The starting design is a nanobody modelled against a nucleotidyltransferase domain-containing protein from Cyanophyceae.

Target sequence: MNSSQLKPILQKLKQSLFGLYQDKLEAIILYGSQARGDAKEFSDIDILVILKRQINPYQEIDKTSNIIYEICQEYDVLISRHFISAENFETTNTPFIHNVKKEGIYL

Starting binder sequence: EVQLVESGGGLVQPGGSLRLSCAASGFLFNLNNMHWVRQAPGKGLEWIGRIVGELLKAYAPSLKSLVTISRDNSKNTLYLQMNSLRAEDTATYYCVRVEQVIRRDPEEHWGQGTTVTVSS

Predicted complex (target, then binder):
Amino acid sequence: MNSSQLKPILQKLKQSLFGLYQDKLEAIILYGSQARGDAKEFSDIDILVILKRQINPYQEIDKTSNIIYEICQEYDVLISRHFISAENFETTNTPFIHNVKKEGIYL
Amino acid sequence: EVQLVESGGGLVQPGGSLRLSCAASGFLFNLNNMHWVRQAPGKGLEWIGRIVGELLKAYAPSLKSLVTISRDNSKNTLYLQMNSLRAEDTATYYCVRVEQVIRRDPEEHWGQGTTVTVSS
Repeated sequence: MNSSQLKPILQKLKQSLFGLYQDKLEAIILYGSQARGDAKEFSDIDILVILKRQINPYQEIDKTSNIIYEICQEYDVLISRHFISAENFETTNTPFIHNVKKEGIYL
Repeated sequence: EVQLVESGGGLVQPGGSLRLSCAASGFLFNLNNMHWVRQAPGKGLEWIGRIVGELLKAYAPSLKSLVTISRDNSKNTLYLQMNSLRAEDTATYYCVRVEQVIRRDPEEHWGQGTTVTVSS
């Protein structure tokens, strides 16, 4: 997916997540093949949502389901989302977090 | 339209402190990556640091102990606190909004700058 196709989707996603979370939202990071620029046909849009306070990731997945579904239907895309607190993002030292820090684009 | 207006510059004595402000308008400030950059007279641009949300910050290693970046999202304002000022900190200071979807295609919006002069 090129940048002109991707930009409106990411802007809508950013606006929708900010509408839901407001001051709890710290950052949204695009990672994976879309961030690297090597995405193939049907590649997911991979995002990491960073919230300011400690969270239950499963509850945040449920809370965002309608937003993600509506964007996926409107733009005919797949969005994969993960959640982490700002504290855990800064202090966790896993291959996943390392790769997100290396290749990710803050939205 | 995107606008960034820096303020708070001026003359300050060595060893002093100064807080610069950057008033932002025309975009959703809360989630935009904001940077501070400076340019000393006759020198190139020097990156100072950035802030993402309110918590995720990075600084140039040489300046990390001397500066603090913060923001007040309710006022759409970015701040740069500078301490222990030296003559070499004399520069024009710019706030910069960076919007990026892919690594090689960033959009940058620059303020007009505010000048800091450190002199006894």

Residues are numbered sequentially along each chain, not by an antibody scheme. Every structure and outcome described here is a computed prediction, and none has been tested in an experiment.

All three of the nanobody's binding loops meet the target. In CDR1, L28, N30 and L31 gather around target F18, while binder N33 hydrogen bonds to the backbone of target Y106. In CDR2, V52 rests against the same tyrosine, and the backbone from G53 to L56 hydrogen bonds to target E26. Along this stretch, binder E54 forms a salt bridge with target K52, binder L55 lies against target E26 and K52, and binder L56 reaches target F89 and E90. In CDR3, Q100 and R103 touch target I105, V101 sits against target S3, L6 and K7, and E107 pairs with the charge of target K7.

What does I102T do, replacing an isoleucine in CDR3 with a smaller, polar threonine?

Result: The variant is predicted to bind better. The isoleucine only grazes target S3, Q34 and I105, whereas the threonine settles against S3 and can hydrogen bond to it. Threonine keeps a branched shape but adds a hydroxyl, which plausibly makes it a better neighbour for a serine. I102T is carried forward.

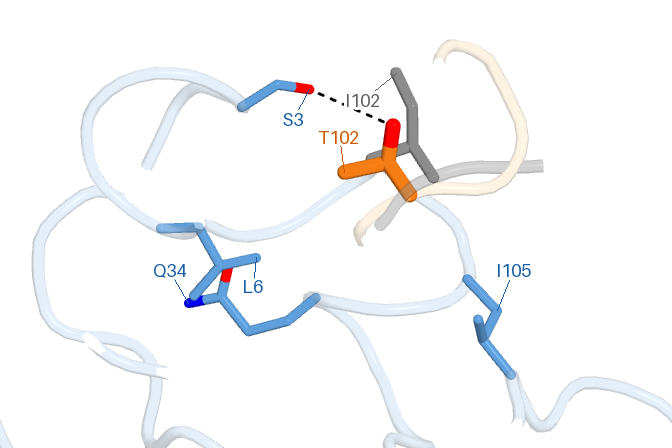
I102T is shown with the old side chain in gray, the new one in orange, and target S3, L6, Q34 and I105 in blue. In every panel, a dashed line is a polar contact in that particular model; the description keeps to bonds found in a majority of the models.

Further along CDR3, how does P106I compare with the best design so far?

Result: It ranks higher. Neither the proline nor the isoleucine keeps a stable contact with the target, so contacts do not explain the gain. Proline restricts the backbone, and removing it may let the loop take a more suitable shape. The best design so far now carries I102T+P106I, and later mutations are made on top of it.

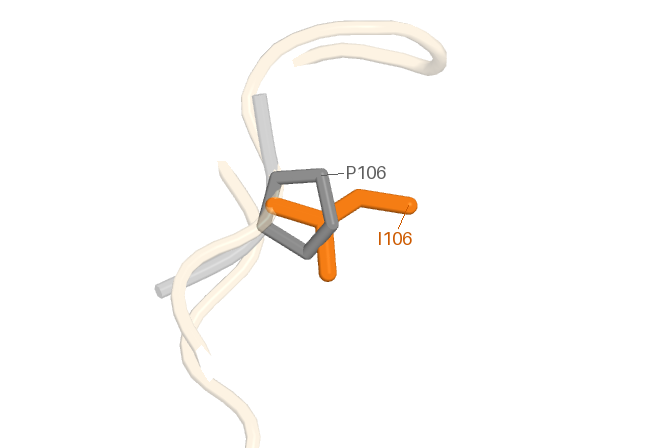
P106I is shown with no target residue near enough to be drawn.

What happens when V52N puts an amide in place of a valine in CDR2?

Result: The mutation is predicted to impair binding greatly and is dropped. The valine lies against target Y106, but with asparagine the binder cannot be placed reliably, so its new contacts are unknown. A reasonable inference is that a polar amide, which is costly to pull out of water, is a poor partner for the aromatic ring.

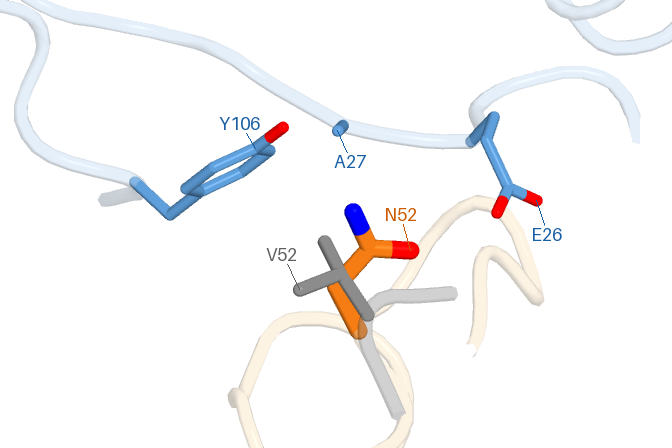
V52N is laid onto the earlier design's pose, beside target E26, A27 and Y106.

How does the binder fare with a negative charge in CDR2 from L55E?

Result: It ranks far lower than the best design so far. The leucine touches target E26, K52 and A86. The glutamate keeps the backbone hydrogen bond to E26 but loses the packing against K52 and A86, and it brings its charge close to that of E26. Repulsion and lost packing probably both contribute. Elsewhere, the hydrogen bond to target S3 passes from binder T102 to D105.

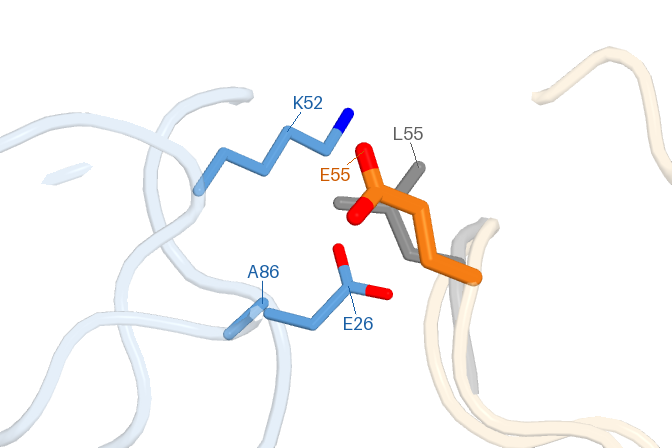
L55E is shown with target E26, K52 and A86.

What if two neighbouring leucines change together, in L55H+L56M?

Result: The pair is predicted to bind worse. Binder H55 adds a hydrogen bond to target E26 but gives up contact with K52 and A86. Binder M56 still meets target E26, I50 and F89 and now reaches Y106, yet loses the E90 contact and its backbone hydrogen bond to E26. The gains apparently fail to offset the losses, though neither mutation can be blamed separately.

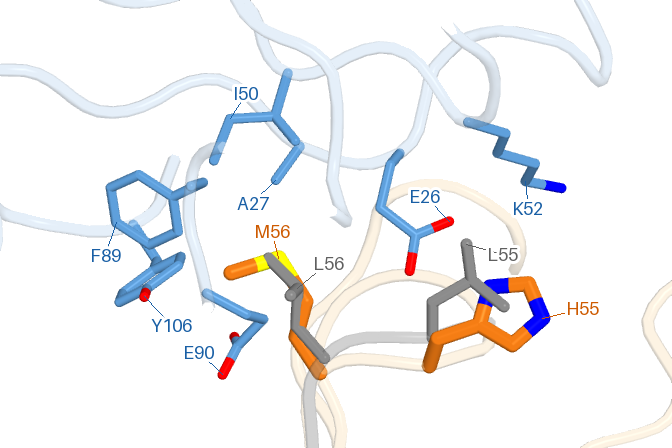
L55H+L56M is shown among target E26, I50, K52, F89, E90 and Y106.

What is the effect of Q100F, which gives CDR3 an aromatic ring?

Result: This variant ranks lower, so the glutamine stays. Both side chains lie against target I105, and the contacts leave the difference unexplained. The rigid ring may fit less easily than the flexible glutamine. A hydrophobic neighbour on the target does not guarantee that a more hydrophobic binder residue will help.

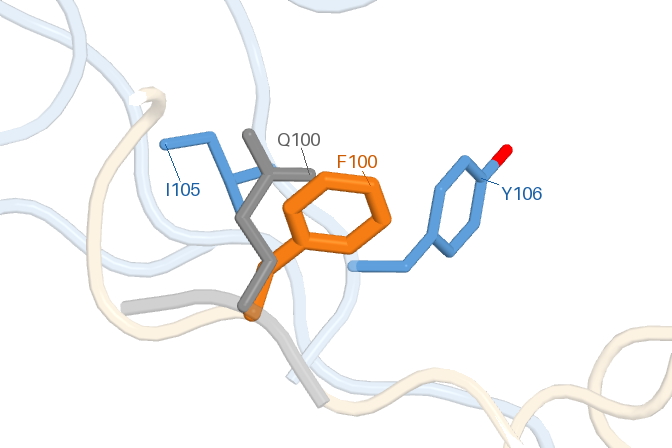
Q100F is shown beside target I105 and Y106.

How does the same ring do in CDR2, as V52F?

Result: Predicted binding is about the same, and the valine is retained. Phenylalanine rests on target Y106 as valine does, and binder G53 gains a hydrogen bond between its backbone and that of target E26. Taken with V52N, this suggests that nonpolar character matters more than size at this position.

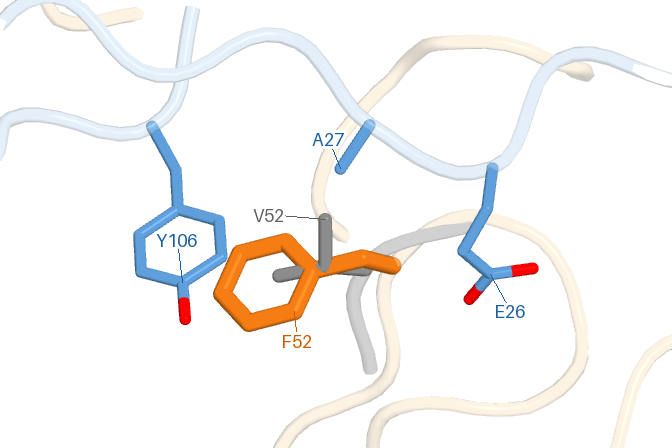
V52F is shown with target E26, A27 and Y106.

What follows from changing CDR2 and CDR3 at once, with L55P+D105I?

Result: The combination is predicted to bind far worse. Beforehand, binder L55 hydrogen bonds through its backbone to target E26, and binder D105 touches target S3. Afterward, no dependable arrangement of the complex emerges. Proline lacks a backbone amide hydrogen and could disrupt the bonding to E26, but the trial cannot separate this from any effect of D105I.

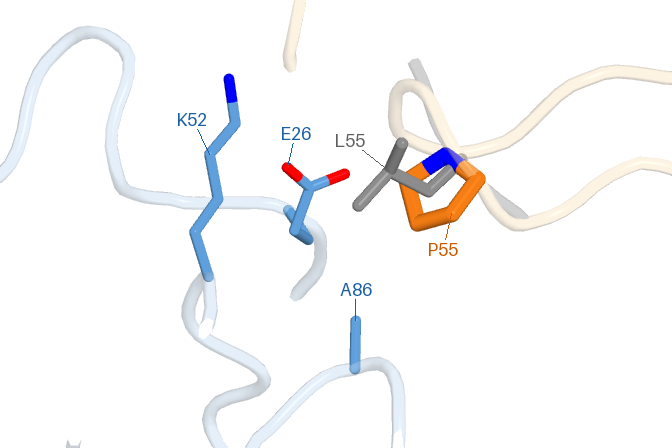
The L55P mutation is shown near target E26, K52 and A86.

What does R50L do, trading an arginine in CDR2 for a leucine?

Result: It is predicted to impair binding. The arginine only brushes target Y106, and the leucine has no lasting contact with the target. So small a change in contact hardly explains the outcome. The arginine may help indirectly, perhaps by supporting the loop or by attracting the target's acidic residues from a distance.

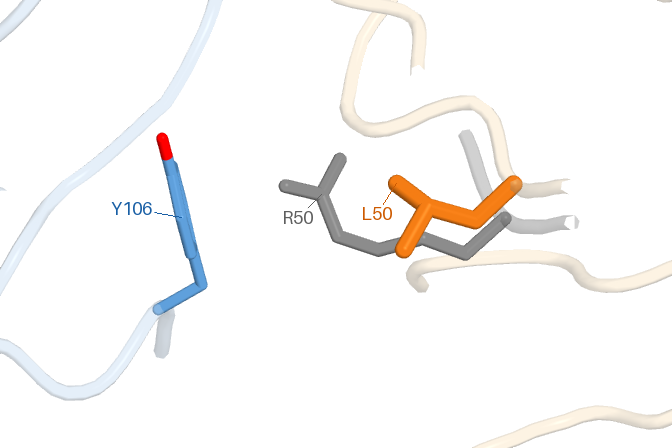
R50L is shown with target Y106.

And how does R103P, which replaces an arginine in CDR3, turn out?

Result: It ranks about level with the best design so far and is not adopted. In that design, the arginine lies against target R36 and hydrogen bonds to its backbone. Proline instead meets target L30, A35 and I105, while binder V101 gains contact with target Q11 and binder T102 with target K7. The new packing seems to balance what is lost.

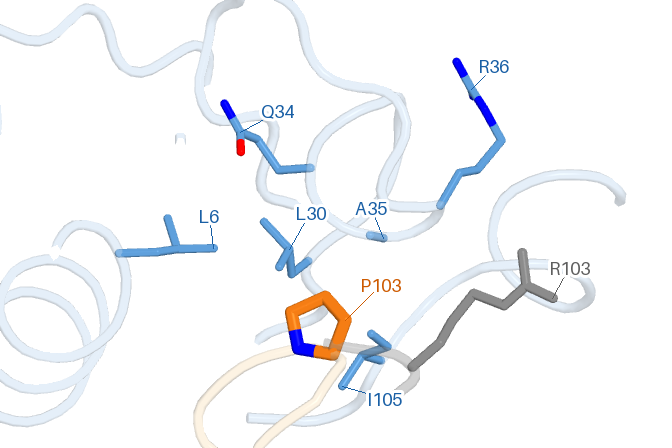
R103P is shown among target L6, L30, Q34, A35, R36 and I105.

In CDR1, what comes of the mutation N33F?

Result: The variant is predicted to bind worse. Asparagine hydrogen bonds to the backbone of target Y106, whereas phenylalanine simply leans on that residue. Either the missing bond or the bulk of the ring could be responsible, and this trial alone cannot tell them apart.

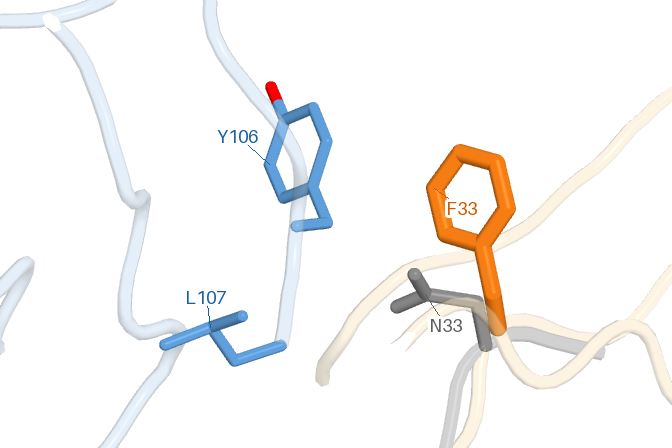
N33F is shown beside target Y106 and L107.

How does the design respond to the two arginines of L56R+E107R?

Result: It ranks far lower. Binder L56 normally nestles among target E26, I50, F89 and E90, and binder E107 forms a salt bridge with target K7. The variant has no trustworthy placement on the target. A charge beside hydrophobic I50 and F89 could be costly, as could a positive charge facing K7.

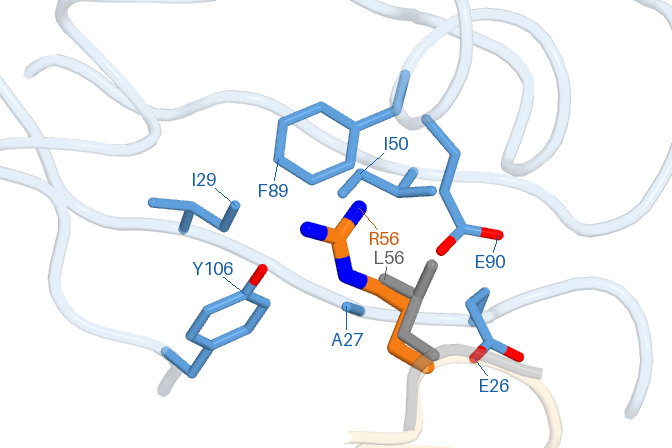
L56R is laid onto the earlier design's pose, near target E26, I50, F89, E90 and Y106.

What if binder position 107 takes a tryptophan, in L56R+E107W?

Result: This pair is also predicted to bind far worse than the best design so far, and its position on the target is again uncertain. Tryptophan is neutral, so repulsion from target K7 is not needed for a large drop. Both variants lose the salt bridge as well as the leucine, however, so the cause remains unresolved.

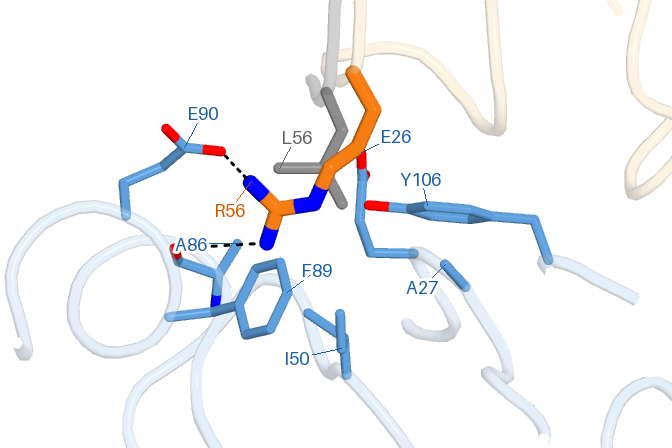
The L56R mutation is shown among target E26, I50, A86, F89, E90 and Y106.

What happens with G53R+L56R, which leaves binder E107 in place?

Result: The mutations are predicted to impair binding severely, and no reliable complex is obtained. The original glycine makes only glancing contact with target E26, and an arginine there might crowd the loop. L56R is common to this trial and the previous two, making it a natural suspect, but it is not tested alone. None of these pairs is kept.

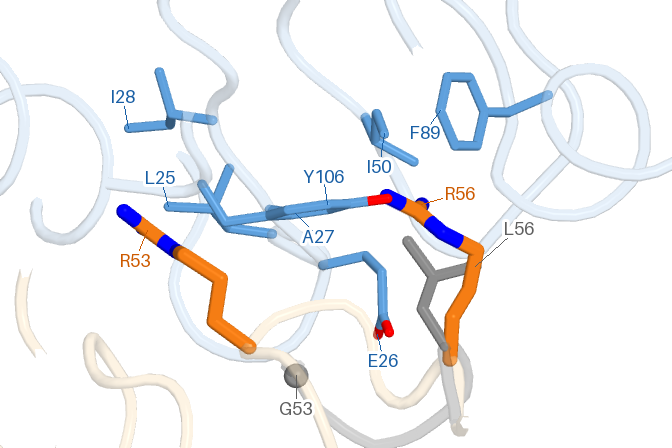
G53R+L56R is laid onto the earlier design's pose, near target L25, E26, I50, F89 and Y106.

How does a larger, uncharged side chain fare in CDR2, with L55W?

Result: The variant ranks lower. Tryptophan preserves the backbone hydrogen bond to target E26 and the packing against E26 and K52, but loses the leucine's contact with target A86. The broad, flat ring probably fits this spot less well than a compact aliphatic chain, although the penalty is milder than for glutamate.

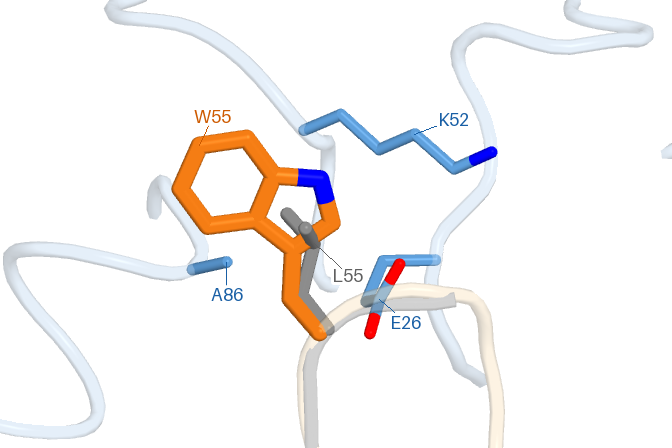
L55W is shown with target E26, K52 and A86.

Back in CDR1, what does N33L do?

Result: Predicted binding is essentially unchanged, and the asparagine stays. Leucine gives up the hydrogen bond to the backbone of target Y106 and makes no persistent contact in its place. That bond therefore looks dispensable. Since leucine is close to asparagine in size, the cost of N33F more likely comes from the ring's bulk or shape.

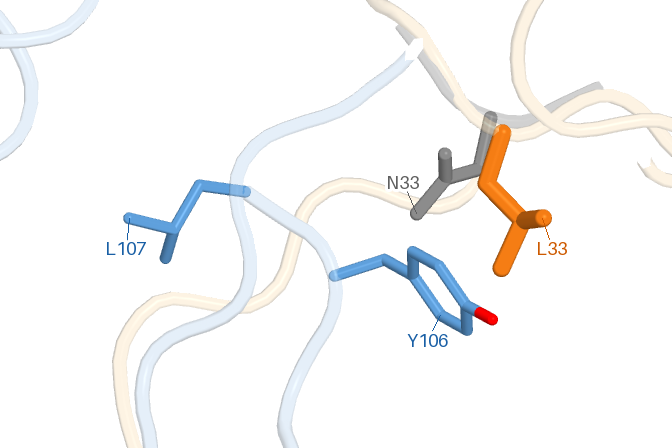
N33L is shown beside target Y106 and L107.

What is the outcome of enlarging a CDR2 leucine through L56W?

Result: The design is predicted to bind far worse. Tryptophan keeps the leucine's neighbours, adds target A86 and Y106, and hydrogen bonds to target E90, while binder L28 picks up target Q15. However, the backbone hydrogen bond from position 56 to target E26 disappears, and binder E54 and L55 both stop packing against target K52. The large ring seems to push CDR2 out of its seat, so added contacts need not mean a better fit.

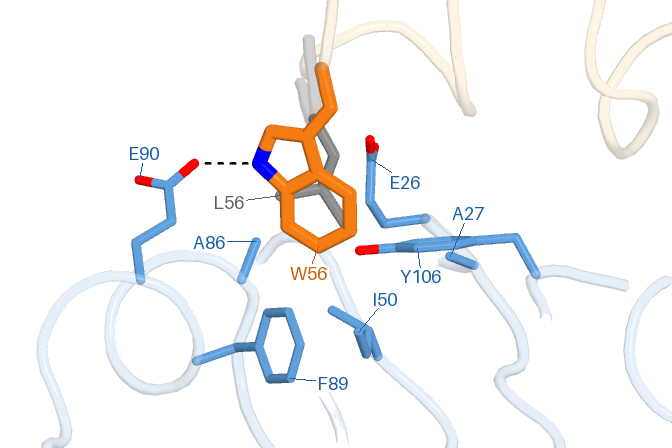
L56W is shown among target E26, I50, A86, F89, E90 and Y106.

How does E54T+L55I compare, placing threonine and isoleucine side by side in CDR2?

Result: The pair is predicted to improve binding, and both mutations are kept. Binder T54 replaces the salt bridge to target K52 with a hydrogen bond and still lies against that lysine. Binder I55 touches target E26, K52 and A86 just as leucine does, and both positions keep their backbone hydrogen bonds to E26. These side chains branch close to the backbone and may steady the loop, but neither can be credited alone.

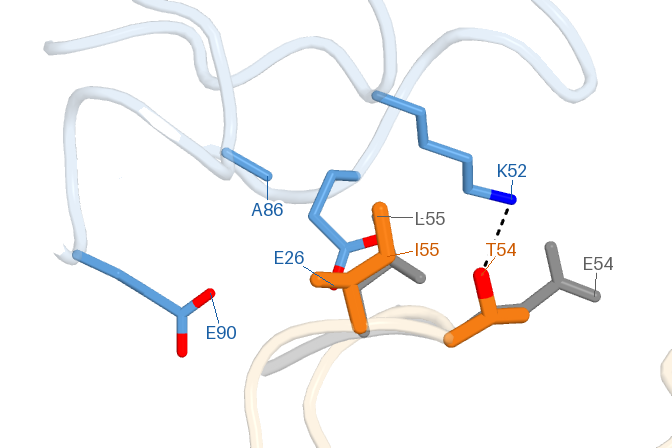
E54T+L55I is shown with target E26, K52, A86 and E90.

The best design overall carries E54T+L55I+I102T+P106I. It ranks far higher than the starting design, and its interface is predicted with moderate confidence.

Final binder sequence: EVQLVESGGGLVQPGGSLRLSCAASGFLFNLNNMHWVRQAPGKGLEWIGRIVGTILKAYAPSLKSLVTISRDNSKNTLYLQMNSLRAEDTATYYCVRVEQVTRRDIEEHWGQGTTVTVSS

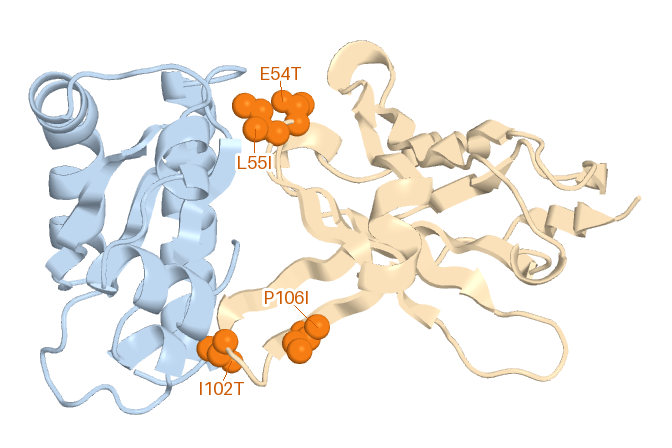
The whole final complex is shown with the target in pale blue, the binder in pale orange, and side chains that differ from the start as orange spheres.

Against this target, the predictions favor a CDR2 whose backbone, from binder positions 53 to 56, hydrogen bonds to target E26 and whose side chains are modest in size. Threonine at 54 with isoleucine at 55 is the preferred pair beside target K52, and leucine at 56 is the best option tried against target I50 and F89. Binder position 52 appears to need a nonpolar side chain against target Y106, with valine and phenylalanine both serving.

Around that core, the highest-ranked design keeps binder L28, N30 and L31 on target F18, although these positions are not varied. The predictions favor a small polar threonine at binder 102 next to target S3, isoleucine over proline at binder 106, and retaining binder R50 and Q100. They tolerate leucine at binder 33 and proline at binder 103.

The predictions argue against a negative charge at binder 55 beside target E26, a polar amide at binder 52, and bulky aromatic rings at binder 33, 55, 56 or 100. Proline at binder 55 and arginine at binder 56 also look risky, though that evidence comes only from paired mutations.